# Mutating a nanobody against ribosome-binding factor A

The target is ribosome-binding factor A from Mycoplasmatota: MRSIPAARREEHLKQVLGIIIEGLDDKDLIFPSIIDIRLSNDLSVAKVFVSFFKKPNKGLEKLVSATNYIKKQLALYLKWRKIPNIIFKLDEVMEEGLKIDMIIKNIQSEKKPNI

The starting nanobody, numbered sequentially along its chain, is: EVQLVESGGGLVQAGGSLRLFCAASGFTVSEYTMAWLRQAPGKRREWVADILILGITVYADSVKDRFTISRDNAKNTVSLQMNSLKPEDTAIYFCARELPDPGADDDDIDAQFDYWGQGTQVTVSS

Predicted structure:
Amino acid sequence: MRSIPAARREEHLKQVLGIIIEGLDDKDLIFPSIIDIRLSNDLSVAKVFVSFFKKPNKGLEKLVSATNYIKKQLALYLKWRKIPNIIFKLDEVMEEGLKIDMIIKNIQSEKKPNI
Amino acid sequence: EVQLVESGGGLVQAGGSLRLFCAASGFTVSEYTMAWLRQAPGKRREWVADILILGITVYADSVKDRFTISRDNAKNTVSLQMNSLKPEDTAIYFCARELPDPGADDDDIDAQFDYWGQGTQVTVSS
Repeated sequence: MRSIPAARREEHLKQVLGIIIEGLDDKDLIFPSIIDIRLSNDLSVAKVFVSFFKKPNKGLEKLVSATNYIKKQLALYLKWRKIPNIIFKLDEVMEEGLKIDMIIKNIQSEKKPNI
Repeated sequence: EVQLVESGGGLVQAGGSLRLFCAASGFTVSEYTMAWLRQAPGKRREWVADILILGITVYADSVKDRFTISRDNAKNTVSLQMNSLKPEDTAIYFCARELPDPGADDDDIDAQFDYWGQGTQVTVSS
């Protein structure tokens, strides 16, 4: 469970990143949305879970390629001693559900009835 | 000497509105992240809203779309417009200044701030 200070810092980052990503004006970023942010306790790493209306893999690729620019923009908006390393990932809820479903199906298909 | 003085609290019916003010002296409000926090009887202090140095505003989920934090640089004040007030908004509201170089998170929200006002009471009747 996140502490209240951690939730506050994640909301700072979410609002600022939203503005920065909107400003990228890239045709392959089709209605990007920040779904969730998981910030490490020492503020060194931020996992940023995103979704797109279309072409999610291409949109993710574009965000990853822009990471250095995004970090520079974060430094202008935030007065943190260290700007976290940003790791973009597609919406974890959908990704985790698919992974869990695949694991369950593989386990069930590998279990043969003992008769 | 750094001072923060809150005002504007009072008694209001549910659904009503109040505007809180925080007068700052000894520093320039636009050079810091400024915050409103609140403490209800028997509860820990709760973060409500921030206004960042470049004017970006950030809100706790419980007050999003009902409260608006703003800053008047000419008067060196921060304010909190509170609309659609609910009885659960009843609390002492504090204005606070964020530490310039925040460290790692912990469970104590108070540790993120170096100066506080004495608070202003908001009471929302049902």

All structures and binding changes here come from computer predictions, not from measurements.

## 1. Pro100 to Gln and Asp101 to Ile

In the binder's CDR3 loop, Pro100 grazes target Lys79, while Asp101 rests against target Arg81 and hydrogen-bonds to its backbone. With Gln and Ile in their places, does predicted binding match, exceed or fall short of the starting design's?

It matches it, so neither mutation is kept. Gln100 lies against Lys79, and Ile101 still touches Arg81 but lacks the hydrogen bond. Gains and losses may cancel.

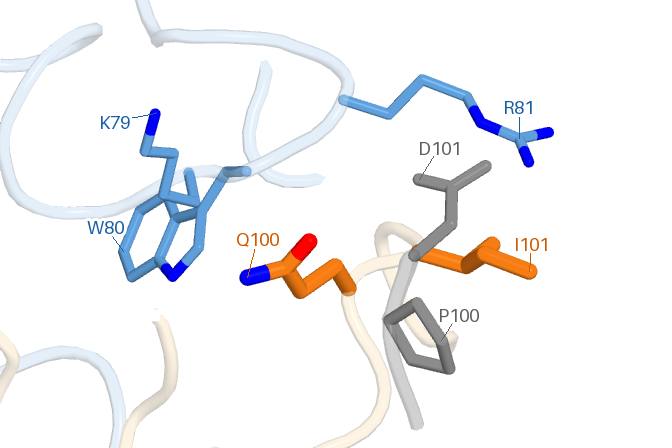
Pro100 to Gln and Asp101 to Ile beside target Lys79, Trp80 and Arg81, with old side chains gray, new ones orange and target residues blue. Dashes in these pictures mark polar contacts in a single prediction; the description keeps to bonds found in a majority of the models.

## 2. Asp50 to Gln

Asp50, in CDR2, forms a salt bridge with target Arg8 and a hydrogen bond with target His12. Does predicted binding drop with Gln here?

Yes, sharply, and the mutant has no reliable bound pose. Gln is longer and uncharged, so it probably forfeits the salt bridge and fits poorly beside His12. Asp50 stays.

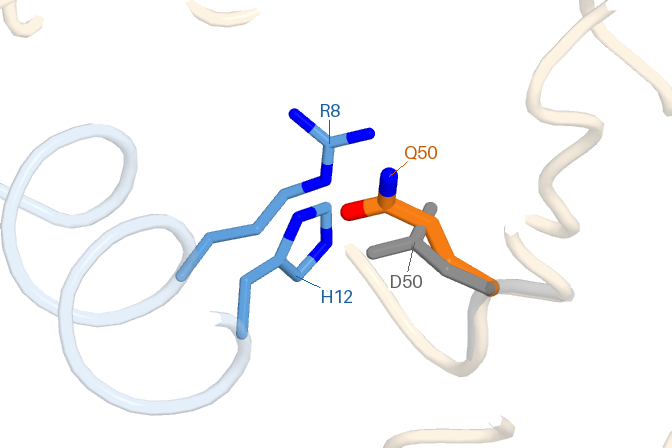
Asp50 to Gln, overlaid on the earlier pose, with target Arg8 and His12.

## 3. Ala104 to Tyr and Asp107 to Arg

These CDR3 residues sit at the rim, Ala104 skimming target Asn41 and Asp42, and Asp107 skimming target Ser3 and Pro5. Is a mutant with Tyr104 and Arg107 predicted to be at least as good as the starting design?

Yes, though only its equal, so both mutations are set aside. Tyr104 reaches target Asp42, Leu43, Arg81 and Lys82, while Arg107 remains marginal. Covering more of the rim seems to add little.

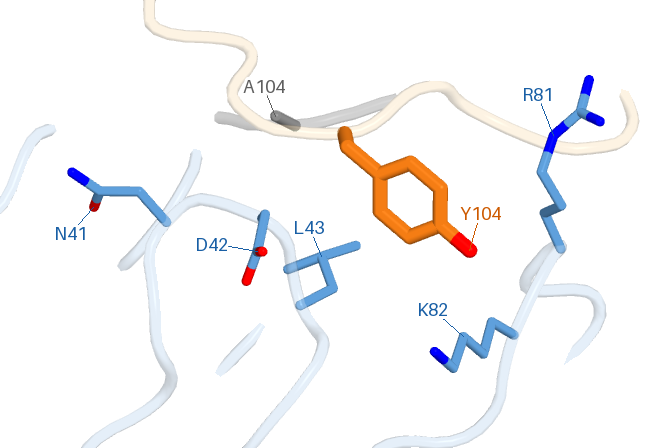
Ala104 to Tyr with target Asn41, Asp42, Leu43, Arg81 and Lys82.

## 4. Leu52 to His

Leu52, in CDR2, sits against His12 on a target helix. Suppose it were His: would the nanobody be a poorer binder?

Yes, it is predicted to be far poorer, and Leu52 stays. No dependable pose emerges to explain why, but a polar ring may suit this spot less than a hydrophobic leucine.

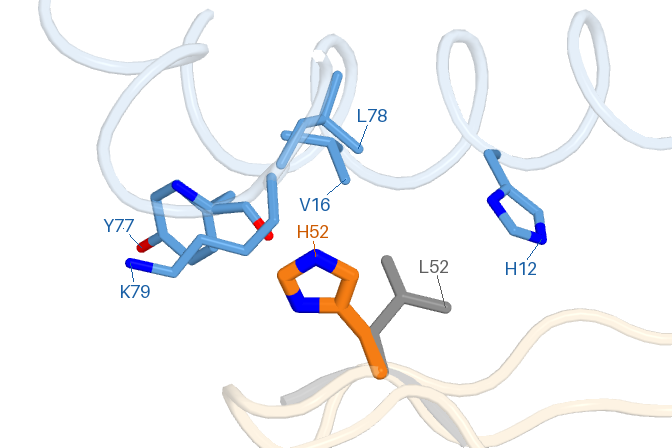
Leu52 to His, overlaid on the earlier pose, with target His12, Val16, Tyr77, Leu78 and Lys79.

## 5. Ile56 to Glu and Val58 to Arg

Further along CDR2, Ile56 touches target Ile19 and Tyr77, and Val58 meets target Glu11, His12 and Gln15. How does a mutant with Glu56 and Arg58 stack up against the starting design?

Far behind in predicted binding, with no convincing pose, so it is discarded. Burying charges where hydrophobic side chains sat is the likely cost, although neither mutation can be blamed individually.

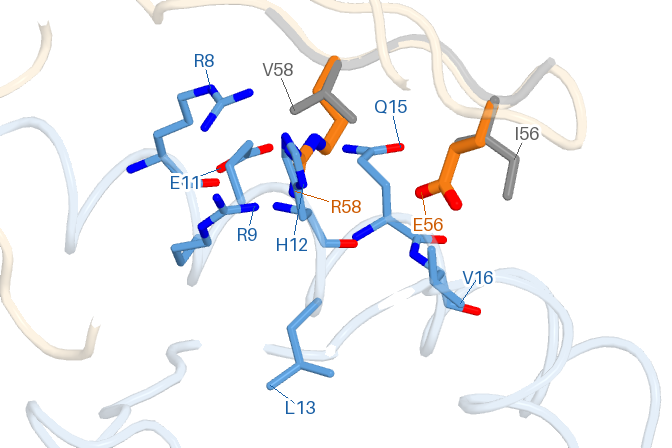
Ile56 to Glu and Val58 to Arg, overlaid on the earlier pose, with target residues including Glu11, His12, Gln15 and Val16.

## 6. Ile53 to Pro

Ile53, in CDR2, leans on target Lys79. With Pro here, is the starting design's predicted binding retained, exceeded or weakened?

It is retained, and the design stays unchanged. Pro53 only brushes Lys79, which suggests that this contact contributes little.

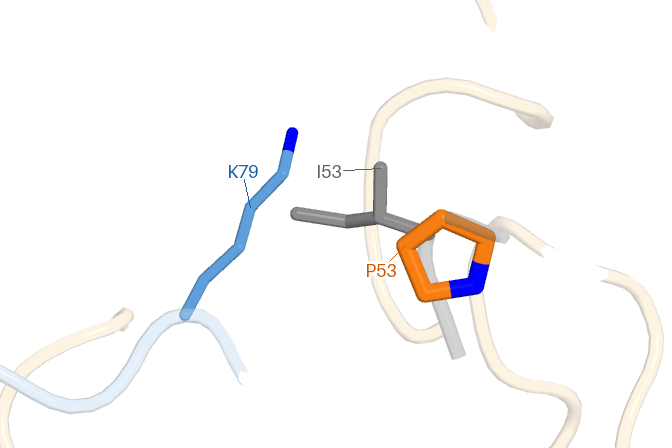
Ile53 to Pro beside target Lys79.

## 7. Pro102 to Leu

Pro102, in CDR3, lies against target Arg9. Does predicted binding fall when it becomes Leu?

No, it climbs, making this the best design so far. Leu102 keeps the Arg9 contact, reaches target Trp80 and forms a backbone-to-backbone hydrogen bond with target Arg81. Binder Asp101 trades its own bond to Arg81 for a backbone pairing with target Lys79. Unlike proline, leucine has a backbone NH to donate, which probably helps CDR3 pair with this target loop.

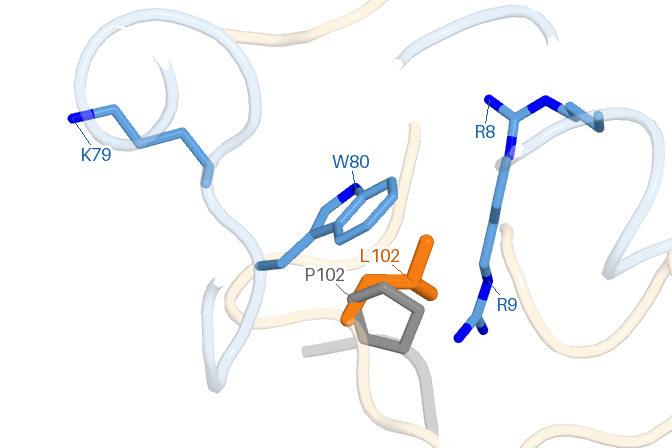
Pro102 to Leu with target Arg8, Arg9, Lys79 and Trp80.

## 8. Asp105 to Glu

Asp105, in CDR3, has no consistent contact with the target. Does a Glu mutant clear the bar set by the best design so far?

Yes, it draws level in predicted binding, but is not carried forward. The longer Glu105 forms a salt bridge with target Arg81, and binder Asp106 gains a backbone hydrogen bond with target Arg9. Competition from water may limit their worth.

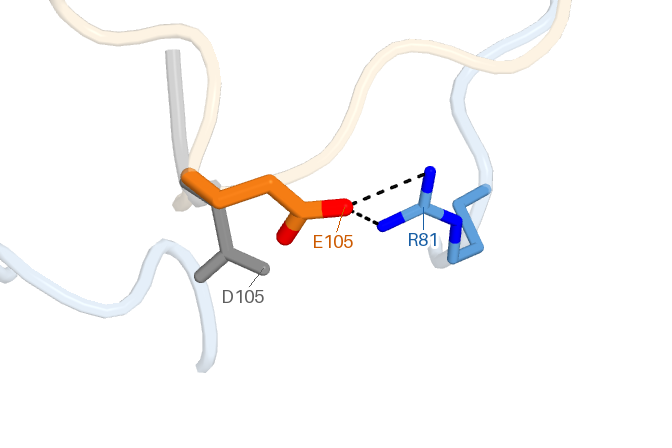
Asp105 to Glu beside target Arg81.

## 9. Leu54 to Phe and Asp101 to Ile

Leu54, in CDR2, touches target Tyr77, while binder Asp101 now pairs its backbone with that of target Lys79. Would Phe54 and Ile101 together make a poorer binder?

No, the prediction is for a better one, and both join Leu102 in the best design so far. Phe54 rests on Tyr77 and Ile101 on target Arg81. Contact between aromatic rings could help, as could hydrophobic contact along the arginine's stem, but no mutant separates the two effects.

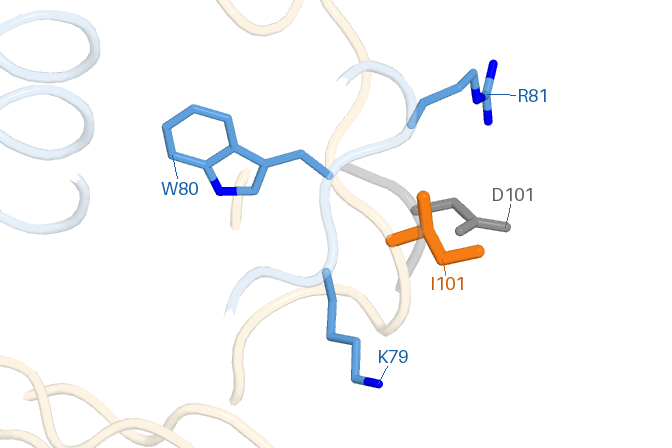
Asp101 to Ile with target Lys79, Trp80 and Arg81.

## 10. Thr33 to Trp

Thr33, in CDR1, only just reaches target Arg8 and His12. How does a Trp mutant compare with the best design so far?

Its predicted binding trails far behind, so Thr33 stays. Trp33 contacts target His12, Leu78 and Lys79, but binder Leu102 loses target Trp80 and its backbone bonds to target Lys79 and Arg81. The large ring seems to crowd CDR3 away from that loop.

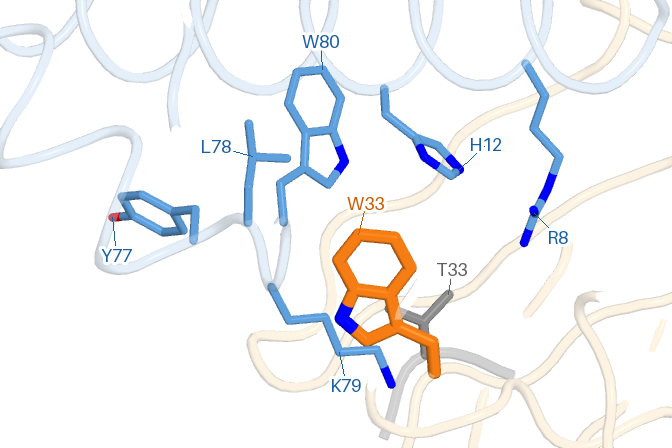
Thr33 to Trp with target Arg8, His12 and Tyr77 through Trp80.

## 11. Phe113 to Asp

Phe113, in CDR3, presses against target Arg8. Does an Asp mutant equal, exceed or fall short of the best design so far?

It falls far short in predicted binding and is dropped. Asp113 forms a salt bridge with Arg8, but the pose shifts, binder Ile101 leaves target Arg81, and binder Leu102 loses its backbone pairing. The ring probably sets the binder's position in a way that a charge pair cannot.

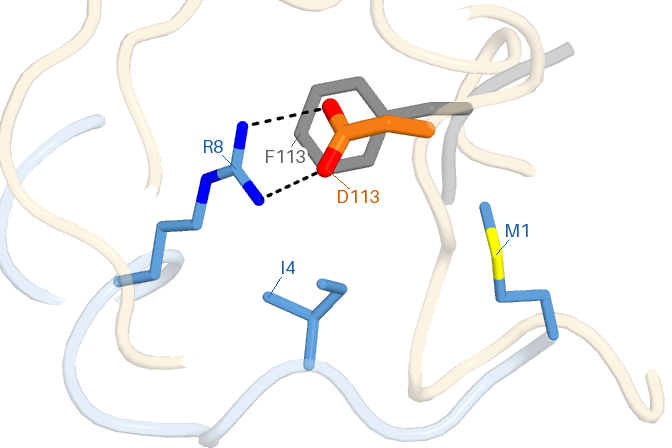
Phe113 to Asp with target Met1, Ile4 and Arg8.

## 12. Ala104 to Ile

In the best design so far, binder Ala104 lightly touches target Leu43. Does predicted binding drop with Ile here?

No, it holds steady, and the mutation is not kept. Ile104 makes fuller contact with Leu43, but as with Tyr earlier, extra bulk at this rim appears to earn little.

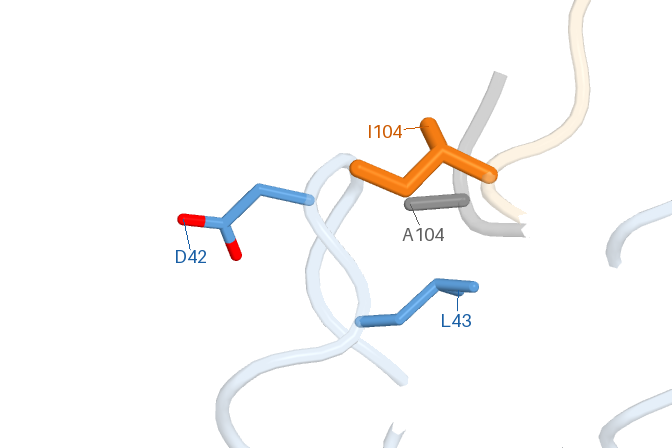
Ala104 to Ile beside target Asp42 and Leu43.

## 13. Ala104 to Asp

Binder Ala104 still makes only that glancing contact with target Leu43. Is an Asp mutant at least as good as the best design so far?

Yes, it surpasses that design in predicted binding and takes its place. Asp104 merely skirts target Leu43, Arg81 and Lys82, but binder Asp106 now settles against target Pro5 and Arg9, forming a salt bridge with the latter. A negative charge may suit these basic surroundings and help position the loop.

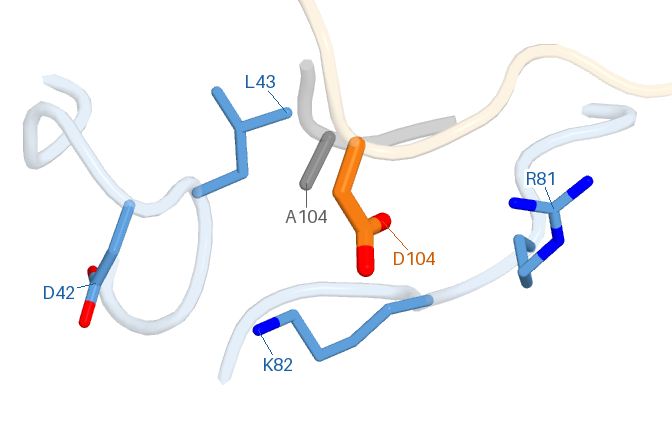
Ala104 to Asp with target Asp42, Leu43, Arg81 and Lys82.

## 14. Gln112 to Asp

Gln112, in CDR3, touches target Pro5 and hydrogen-bonds to target Arg8. Suppose it were Asp: would binding be poorer?

Yes, it is predicted to be poorer, so Gln112 stays. Asp112 forms salt bridges with target Arg8 and Arg9, but binder Asp106 loses its hold on Pro5 and Arg9. The two aspartates may compete for the same arginine.

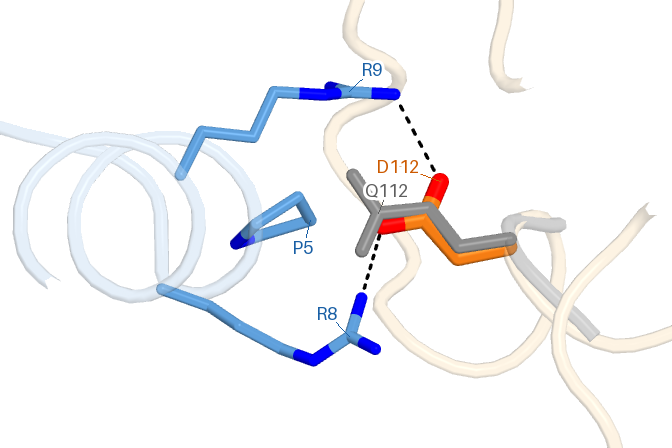
Gln112 to Asp with target Pro5, Arg8 and Arg9.

## 15. Leu52 to Trp and Tyr59 to Asn

In CDR2, Leu52 rests on target His12, and Tyr59 grazes target Glu11. How does a mutant with Trp52 and Asn59 measure up to the best design so far?

It lands far behind in predicted binding and is discarded. Trp52 spreads over target His12, Gln15 and Val16, while Asn59 stays peripheral. Binder Asp50 and Val58 no longer sit snugly against His12, and framework Lys64 loses its salt bridge to Glu11. Crowding by Trp is plausible, though Asn59 may share the blame.

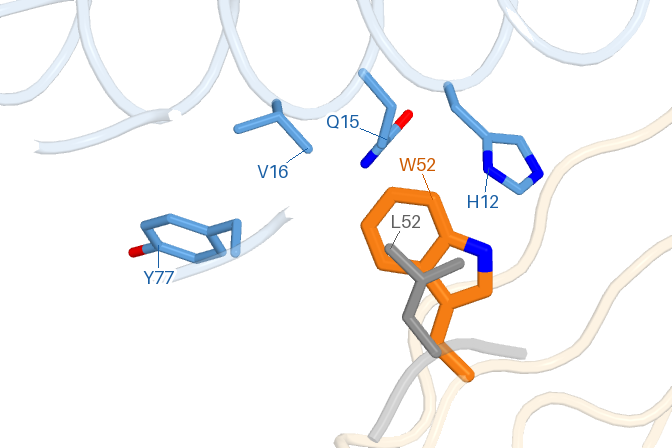
Leu52 to Trp with target His12, Gln15, Val16 and Tyr77.

## What this target wants from a binder

The best design overall carries Leu54 to Phe, Asp101 to Ile, Pro102 to Leu and Ala104 to Asp. Its interface is confidently modelled, and it is predicted to bind far better than the starting nanobody.

Its sequence is: EVQLVESGGGLVQAGGSLRLFCAASGFTVSEYTMAWLRQAPGKRREWVADILIFGITVYADSVKDRFTISRDNAKNTVSLQMNSLKPEDTAIYFCARELPILGDDDDDIDAQFDYWGQGTQVTVSS

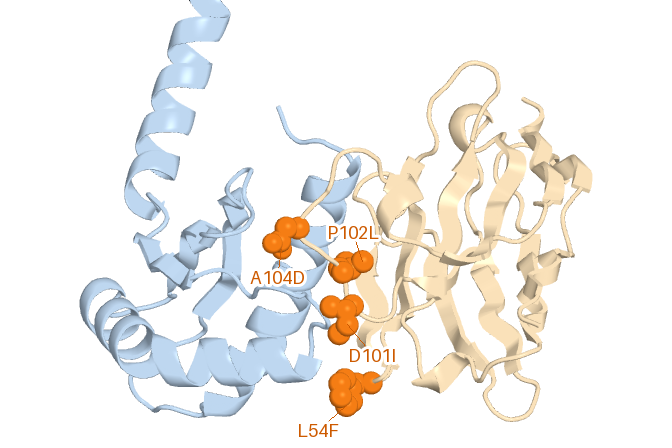
The final complex, with the target pale blue, the binder pale orange and the mutated side chains as orange spheres.

Along the target helix bearing Arg8 and His12, the predictions favor an acid at binder position 50, a mid-sized hydrophobic residue at 52, an aromatic ring at 113 and, judged as a pair, hydrophobic residues at 56 and 58.

At the target loop from Lys79 to Arg81, they favor a hydrophobic residue with a free backbone NH at binder position 102. Binder Phe54 and Ile101 help together, against target Tyr77 and Arg81. At binder position 104, a small acid does better than added bulk.

The predictions argue against a bulky ring at binder position 33, His or possibly Trp at 52, and Asp at 112 or 113. The target's arginines readily accept new salt bridges, but these are a poor trade when established contacts are lost.